Researcher: The target is a DjlA N-terminal domain-containing co-chaperone from Desulfatibacillum: MNENDVVACLANVLMIAGSDNKFTLQEQEIVEWVRLELGADDALLEQAVALVHGGNYQITPAGRFSDQVRNLEDMLLVSMADNTLAAEEKKEILHFAQQLKLTQDQINRMLAQTKALLKGVGRRCNACGTSLDPSDNFCTECGAKIQ

The starting antibody Fv is: VH: DVQLQESGPSLVKPSQTLSLTCSVTGDSITSDVWSWIRKFPGNRLEYMGYVDHDGSTYYNPSLKSRISITRDTSKNQYYLDLNSVTTEDTATYYCANLAKSYWGQGTLVTVSA VL: DIVLTQSPATLSVTPGNSVSLSCRASQSVRNKLHWYQQKSHESPRLLIKAASTRMSGIPSRFSGSGSGTDFTLSINSVETEDFGMYFCQQREDQNFTFGGGTKLEIK

A model of the two together, with the target as the first chain:
Amino acid sequence: MNENDVVACLANVLMIAGSDNKFTLQEQEIVEWVRLELGADDALLEQAVALVHGGNYQITPAGRFSDQVRNLEDMLLVSMADNTLAAEEKKEILHFAQQLKLTQDQINRMLAQTKALLKGVGRRCNACGTSLDPSDNFCTECGAKIQ
Amino acid sequence: DVQLQESGPSLVKPSQTLSLTCSVTGDSITSDVWSWIRKFPGNRLEYMGYVDHDGSTYYNPSLKSRISITRDTSKNQYYLDLNSVTTEDTATYYCANLAKSYWGQGTLVTVSA
Amino acid sequence: DIVLTQSPATLSVTPGNSVSLSCRASQSVRNKLHWYQQKSHESPRLLIKAASTRMSGIPSRFSGSGSGTDFTLSINSVETEDFGMYFCQQREDQNFTFGGGTKLEIK
Repeated sequence: MNENDVVACLANVLMIAGSDNKFTLQEQEIVEWVRLELGADDALLEQAVALVHGGNYQITPAGRFSDQVRNLEDMLLVSMADNTLAAEEKKEILHFAQQLKLTQDQINRMLAQTKALLKGVGRRCNACGTSLDPSDNFCTECGAKIQ
Repeated sequence: DVQLQESGPSLVKPSQTLSLTCSVTGDSITSDVWSWIRKFPGNRLEYMGYVDHDGSTYYNPSLKSRISITRDTSKNQYYLDLNSVTTEDTATYYCANLAKSYWGQGTLVTVSA
Repeated sequence: DIVLTQSPATLSVTPGNSVSLSCRASQSVRNKLHWYQQKSHESPRLLIKAASTRMSGIPSRFSGSGSGTDFTLSINSVETEDFGMYFCQQREDQNFTFGGGTKLEIK
């Protein structure tokens, strides 16, 4: 993905997350994890925040199909962390999934996988205390095995 | 402030065991991960392994048959033993905490007949 | 093992000019790529963690970029204190391998 696509992917996740820099701690950790997985620096995240805060941004597919599927997964992850998600935001997620032509079975499997991943969000390494990537089996800061 | 200091002999004969101590002050080795890294002549760095907060270890597969990393929590020290050394084990040896980016000053160990 | 290939092996530069150092991984390391500086008779010093995050106290003339397999350390307006060895390290797997290093020297 190019930088414009990365900014769009981040903006899509931010649209689903809580309003205007008032993210829950869990939402902040998910956004940070997504930023790192996309390879975005702080400047690209700031661009995405500015885009969303401009007030006219609409969720827009970016990158190839695989990038868009990953972006949907990221939006689902942040939506599951946000108990106050508005009905309009739920409709936007469903519309995005429909544009990808995902079957209900595919959506259901994606939801189950995302719920499992959410259990790993916010974990800290027992050895060095750093935030852990939800999918890792060892800490990439210090090398210690996770559980 | 955390300090790491390597100590041990500077000269070891081939086939012997190279043994080094890392003394840690300012932090407890019962937390975090404590590593050994070496730098060969010619500036190549090699990660050797670690002992972690609960005494579990990891060893570089290339050294696994020869390396042992242990600790003594009452002295706040951890140790490197490298068996059956050759002249190719001549290097500067560092103890390090990689998560916090603390390094000892390094100690040169020469393996020579 | 994940092999990191640094290029060039030696980089000669006049102070004030800008340089870029390359690190290429044999397989994806995501953003788990770190940059160290090591001056003569000193221990390695971490400059950049996770591809692009500058460590506290590191001058803004140092920056990192890249993800996956191709990474770059940039030094804008090199200063005399910057000469020495530069190493990349990956932490994608437990065997935290290093690159072969780039020597930055005065032209």

How does it sit?

Modeller: Mostly on the target's loops. VH D32, V33, H53 and A99 cover N126–C128 and C142, while VH Y50 and VL R91, Q94 and F96 meet F138 and T140–G143. VL R30, K32 and K49 form salt bridges with acidic residues.

Binder residues carry VH or VL, numbered sequentially along each chain; the rest are the target's. All structures and binding effects here are computed, not measured.

Researcher: In the first round, do VH S31D with VL R30H and D93N tighten binding?

Modeller: No, predicted binding is far weaker, with no reliable pose. Histidine, mostly neutral, probably cannot replace VL R30's salt bridges to E37, D133 and D136, though the other mutations may contribute.

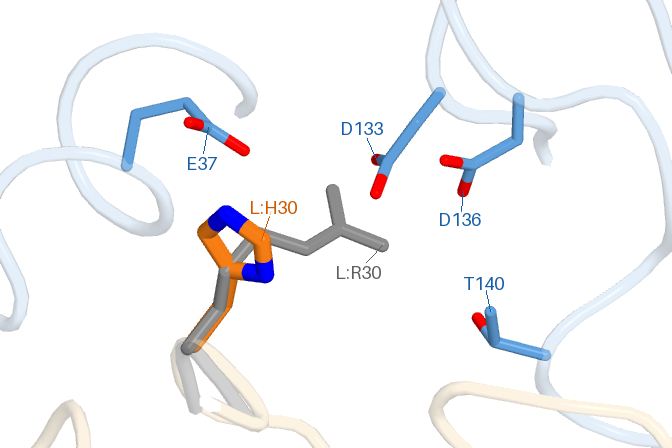
VL R30H overlaid on the earlier pose near E37, D133 and D136, with the old side chain gray, the new orange and target residues blue. The close-ups each come from a single predicted structure, whose polar contacts are dashed; the text goes by what most predictions agree on, which may be fewer bonds.

Researcher: Weaker or stronger with VH A99G and VL F96I?

Modeller: Weaker, as modelled, and the placement is uncertain. VH A99 lay against C128 and C142, and VL F96 against C142 and G143. Both shrink, plausibly loosening the fit.

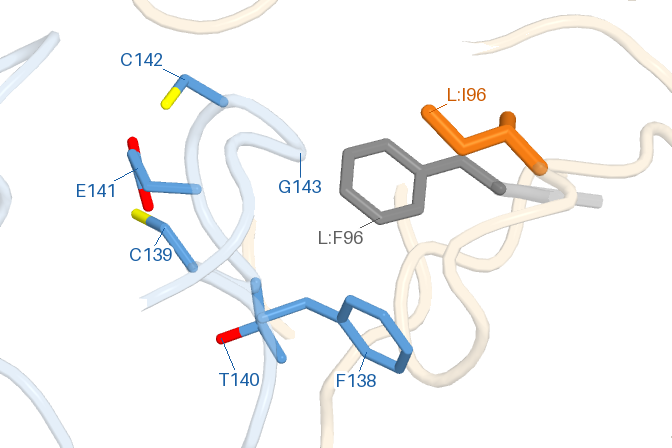
VL F96I beside target residues F138–G143.

Researcher: Is binding preserved, improved or reduced by VL N31P, Q94F and F96Y?

Modeller: Reduced, in the prediction. VL P31 reaches L36 and E37, and VL Y96 hydrogen-bonds to the T140 and G143 backbone. But VL F94 loses glutamine's bond to G143, and VL K49 loses its E141 salt bridge. Those losses may outweigh the gains.

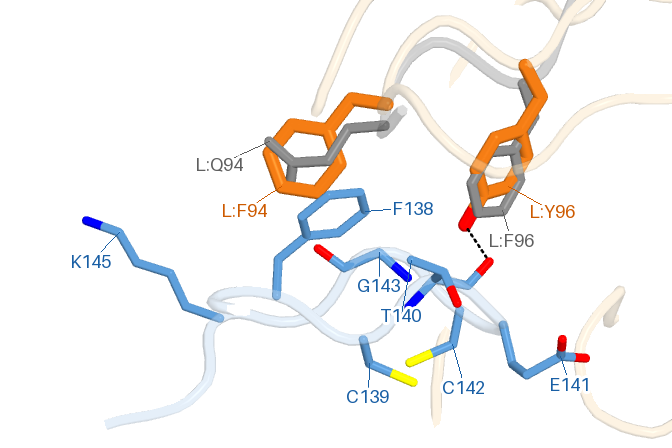
VL F96Y and Q94F near F138, T140 and G143.

Researcher: Do VH S31I and Y50F weaken or strengthen the association?

Modeller: Neither, computationally. VH position 31 still only grazes A127. VH F50 stays against G143 without tyrosine's hydrogen bond, suggesting the hydroxyl is dispensable. The starting design remains the incumbent.

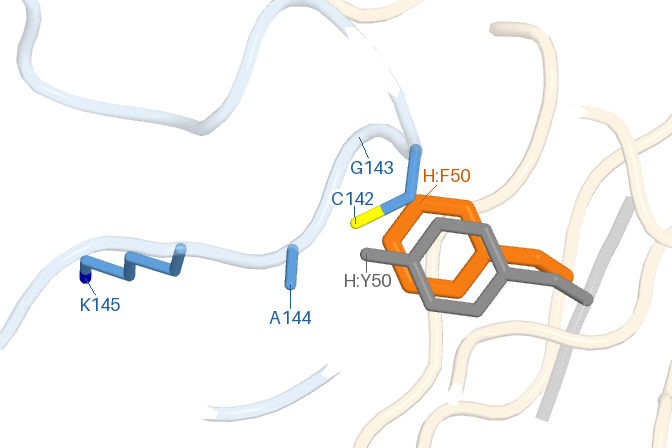
VH Y50F beside C142–K145.

Researcher: Should VH D32I, V33A and D52W keep, gain or lose binding?

Modeller: They likely lose much of it, and no dependable pose emerges. VH D32 bonded backbone to backbone with A127, and VH V33 touched C142. Alanine may leave a gap, while tryptophan may crowd A144, which VH D52 only brushed.

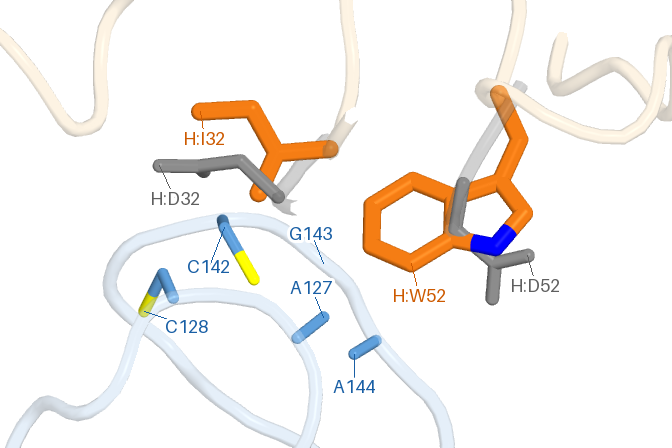
VH D32I and D52W near A127, C128 and A144.

Researcher: Do VL R91N and Q94E bind more tightly than the incumbent?

Modeller: No, far more weakly by prediction, with the pose unresolved. VL R91 lay along T140 and E141, and VL Q94 against F138, and each bonded to target backbone. Removing a positive charge and adding a negative one probably suits this acidic surface poorly.

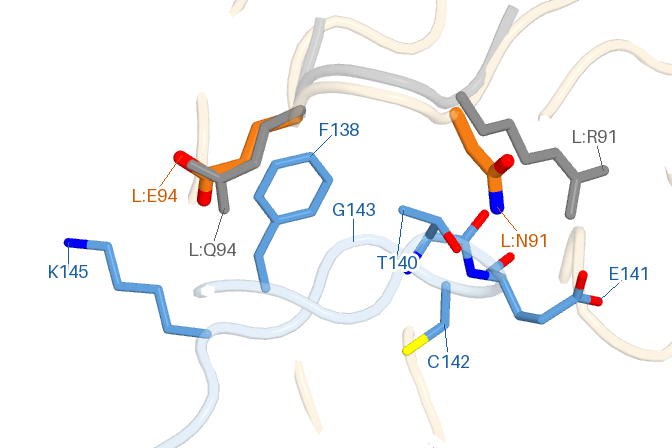
VL Q94E and R91N overlaid on the earlier pose near F138, E141 and G143.

Researcher: Weaker or stronger with VH D52Q and VL R91I?

Modeller: Much weaker in the model, without a trustworthy placement. VH D52 had little contact to lose, so I suspect VL I91, whose side chain cannot reproduce arginine's hydrogen bond to the E141 backbone.

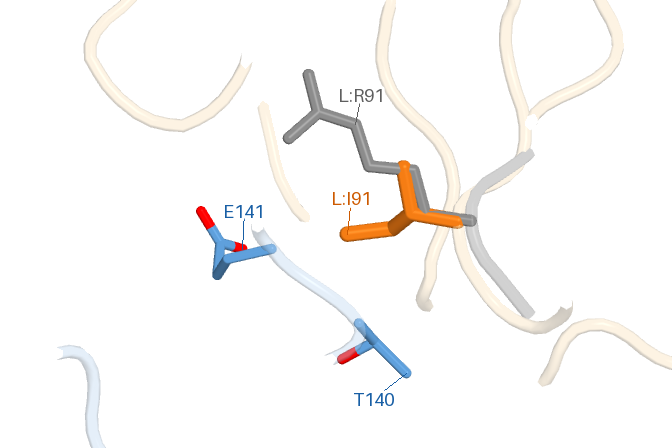
VL R91I overlaid on the earlier pose beside T140 and E141.

Researcher: How does binding fare with VH Y50E plus VL R30L and F96Q?

Modeller: The prediction is a large reduction, with no settled pose. Both rings against G143 disappear, and leucine offers the acidic cluster no charge. Any of these could be responsible.

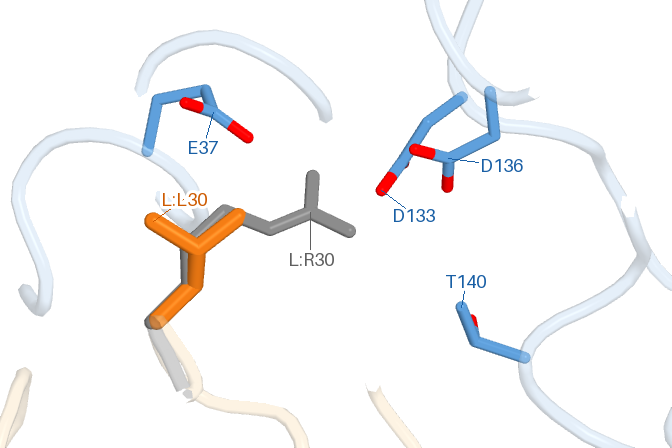
VL R30L overlaid on the earlier pose near E37, D133 and D136.

Researcher: Do VH Y50F with VL N31Y and D93E weaken or strengthen the association?

Modeller: They strengthen it greatly, as predicted, and this becomes the incumbent. Where asparagine only skimmed L36, VL Y31 rests on L36 and E37 and hydrogen-bonds to D133. VL K32 gains a salt bridge to D136, and VL S52 bonds to R35 and the A40 backbone.

VH F50 still covers G143, and VL E93 remains marginal at F138. The new tyrosine is the likeliest cause, though it is not isolated.

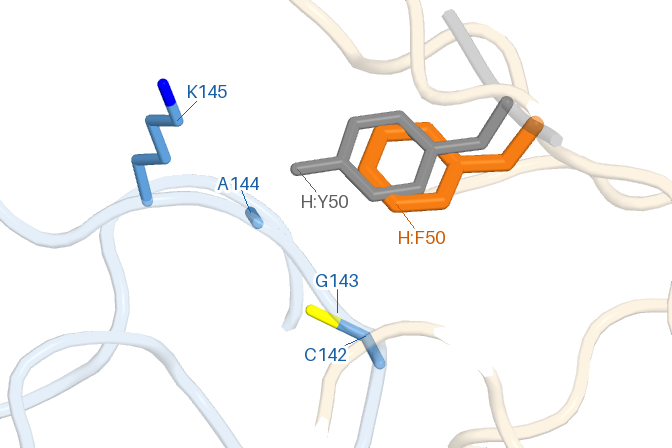
VH Y50F near C142, G143 and A144.

Researcher: From there, should VH I29V with VL Y31N and E93R keep, gain or lose binding?

Modeller: Expect a heavy loss, with no credible pose. VH I29 had no stable contact and VL E93 very little, so removing tyrosine's bridge between the helix and D133 is the evident suspect.

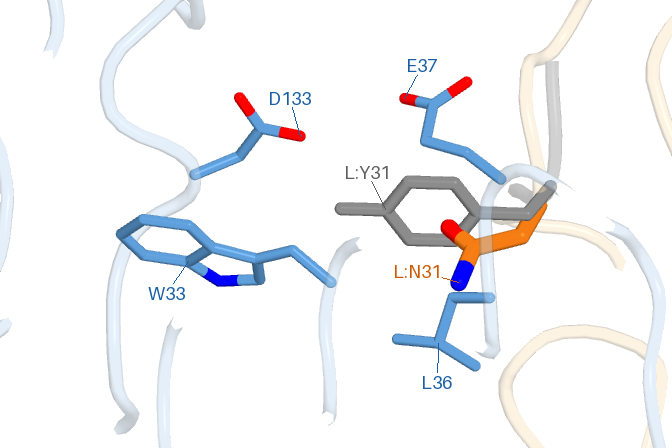
VL Y31N overlaid on the earlier pose near L36, E37 and D133.

Researcher: Do VL R30G, E93D and F96L give tighter binding?

Modeller: No, modelled binding is far weaker. None of the new residues holds a steady contact. The VL R30 salt bridges vanish, as does VL F96's packing on F138, C142 and G143. New backbone bonds elsewhere apparently cannot compensate.

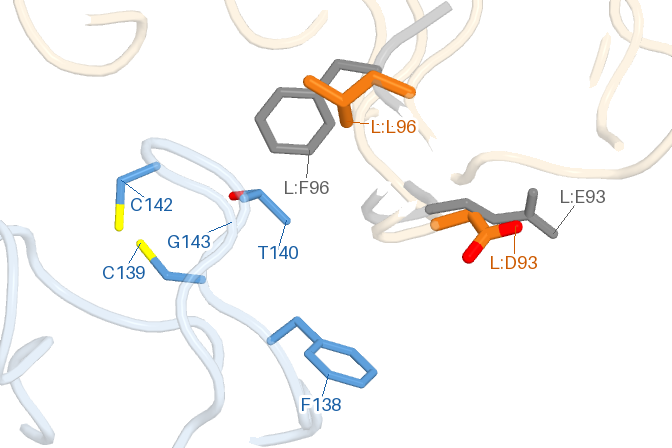
VL F96L and E93D near F138, C142 and G143.

Researcher: Weaker or stronger with VH I29V and L98M plus VL Y31N?

Modeller: Predicted weaker. VH V29 stays off the target, and VH M98, like leucine, hardly reaches E141. VL N31 loses tyrosine's contacts, and the bonds VL K32 and S52 had gained go too, suggesting the ring supports its neighbours.

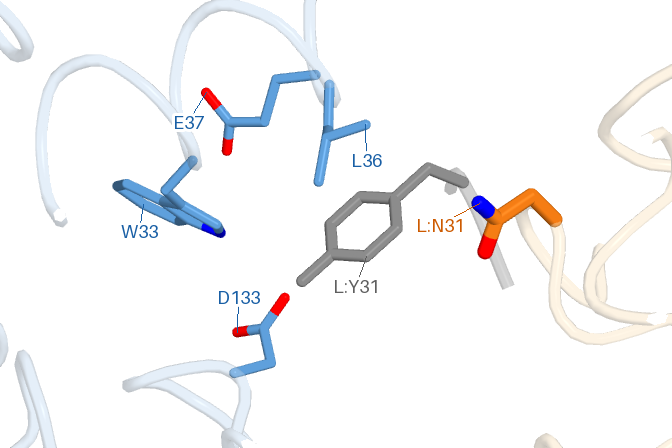
VL Y31N near W33, L36, E37 and D133.

Researcher: Is binding preserved, improved or reduced by VH V33Y and VL A50W?

Modeller: Sharply reduced, in the model. VH Y33 extends beyond valine's C142 contact to bond with the T140 backbone, and VL W50 meets T140, where alanine had grazed L36. Yet VH D32 leaves A127 and C128, and VH H53 leaves N126. The bulk probably displaces VH from that loop.

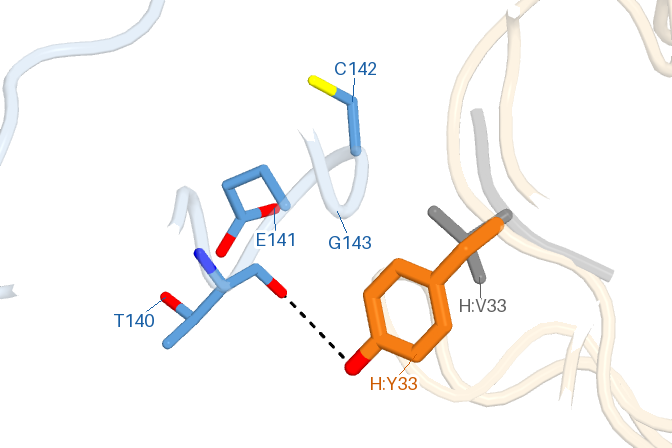
VH V33Y beside T140–G143, with the old binder overlaid on the new pose.

Researcher: Do VH D32F with VL K32S and R91Q weaken or strengthen the association?

Modeller: They are predicted to weaken it greatly, leaving the pose uncertain. Serine cannot replace VL K32's salt bridge to D136, glutamine drops the positive charge beside E141, and phenylalanine may crowd C128. Their shares cannot be separated.

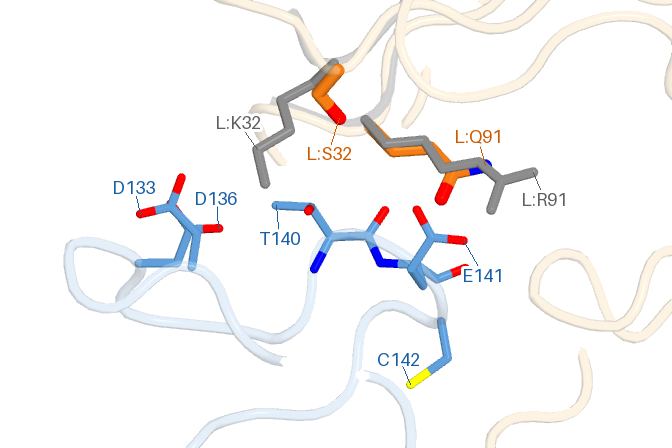
VL R91Q and K32S overlaid on the earlier pose near D136, T140 and E141.

Researcher: Should VL E92S and Q94R keep, gain or lose binding?

Modeller: They likely gain it, giving a new incumbent. VL position 92 still only brushes F138. VL R94 retains glutamine's F138 packing and G143 backbone bond, and adds contact with K145 despite their like charges. A more positive binder may suit this acidic site, but the contacts alone don't settle the cause.

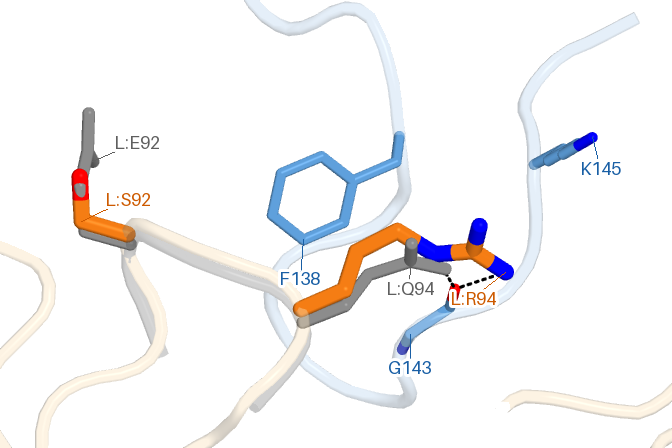
VL Q94R and E92S near F138, G143 and K145.

Researcher: Which design is best overall?

Modeller: This one, carrying VH Y50F and VL N31Y, E92S, D93E and Q94R, with a confident modelled interface and far stronger predicted binding than the start: VH: DVQLQESGPSLVKPSQTLSLTCSVTGDSITSDVWSWIRKFPGNRLEYMGFVDHDGSTYYNPSLKSRISITRDTSKNQYYLDLNSVTTEDTATYYCANLAKSYWGQGTLVTVSA VL: DIVLTQSPATLSVTPGNSVSLSCRASQSVRYKLHWYQQKSHESPRLLIKAASTRMSGIPSRFSGSGSGTDFTLSINSVETEDFGMYFCQQRSERNFTFGGGTKLEIK

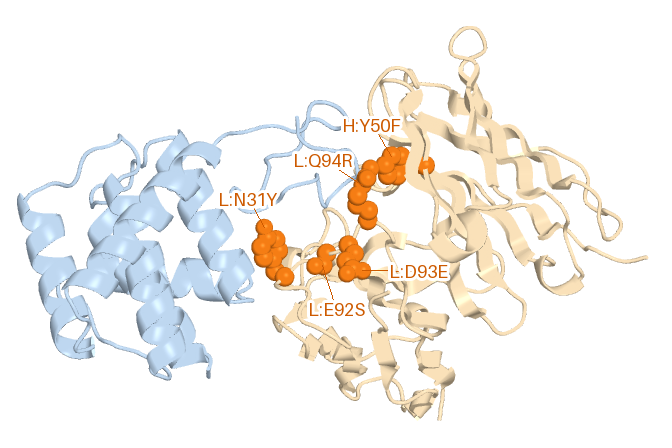
The final complex, with the target pale blue, the binder pale orange and side chains differing from the start as orange spheres.

Researcher: What does this target want from a binder?

Modeller: The predictions favor positive side chains at VL 30 and 32 facing D133 and D136, and tyrosine at VL 31 linking D133 to the W33–E37 helix. Along F138–G143, they favor backbone hydrogen-bond donors at VL 91 and 94, best arginines here, and phenylalanine at VL 96. A ring at VH 50, compact VH V33 and A99 against C142, and VH D32 and H53 at A127 complete the fit.

They argue against stripping those positive charges, shrinking the rings, or adding bulk at VH 32 and 33. Since mutations came in groups, each preference is an inference.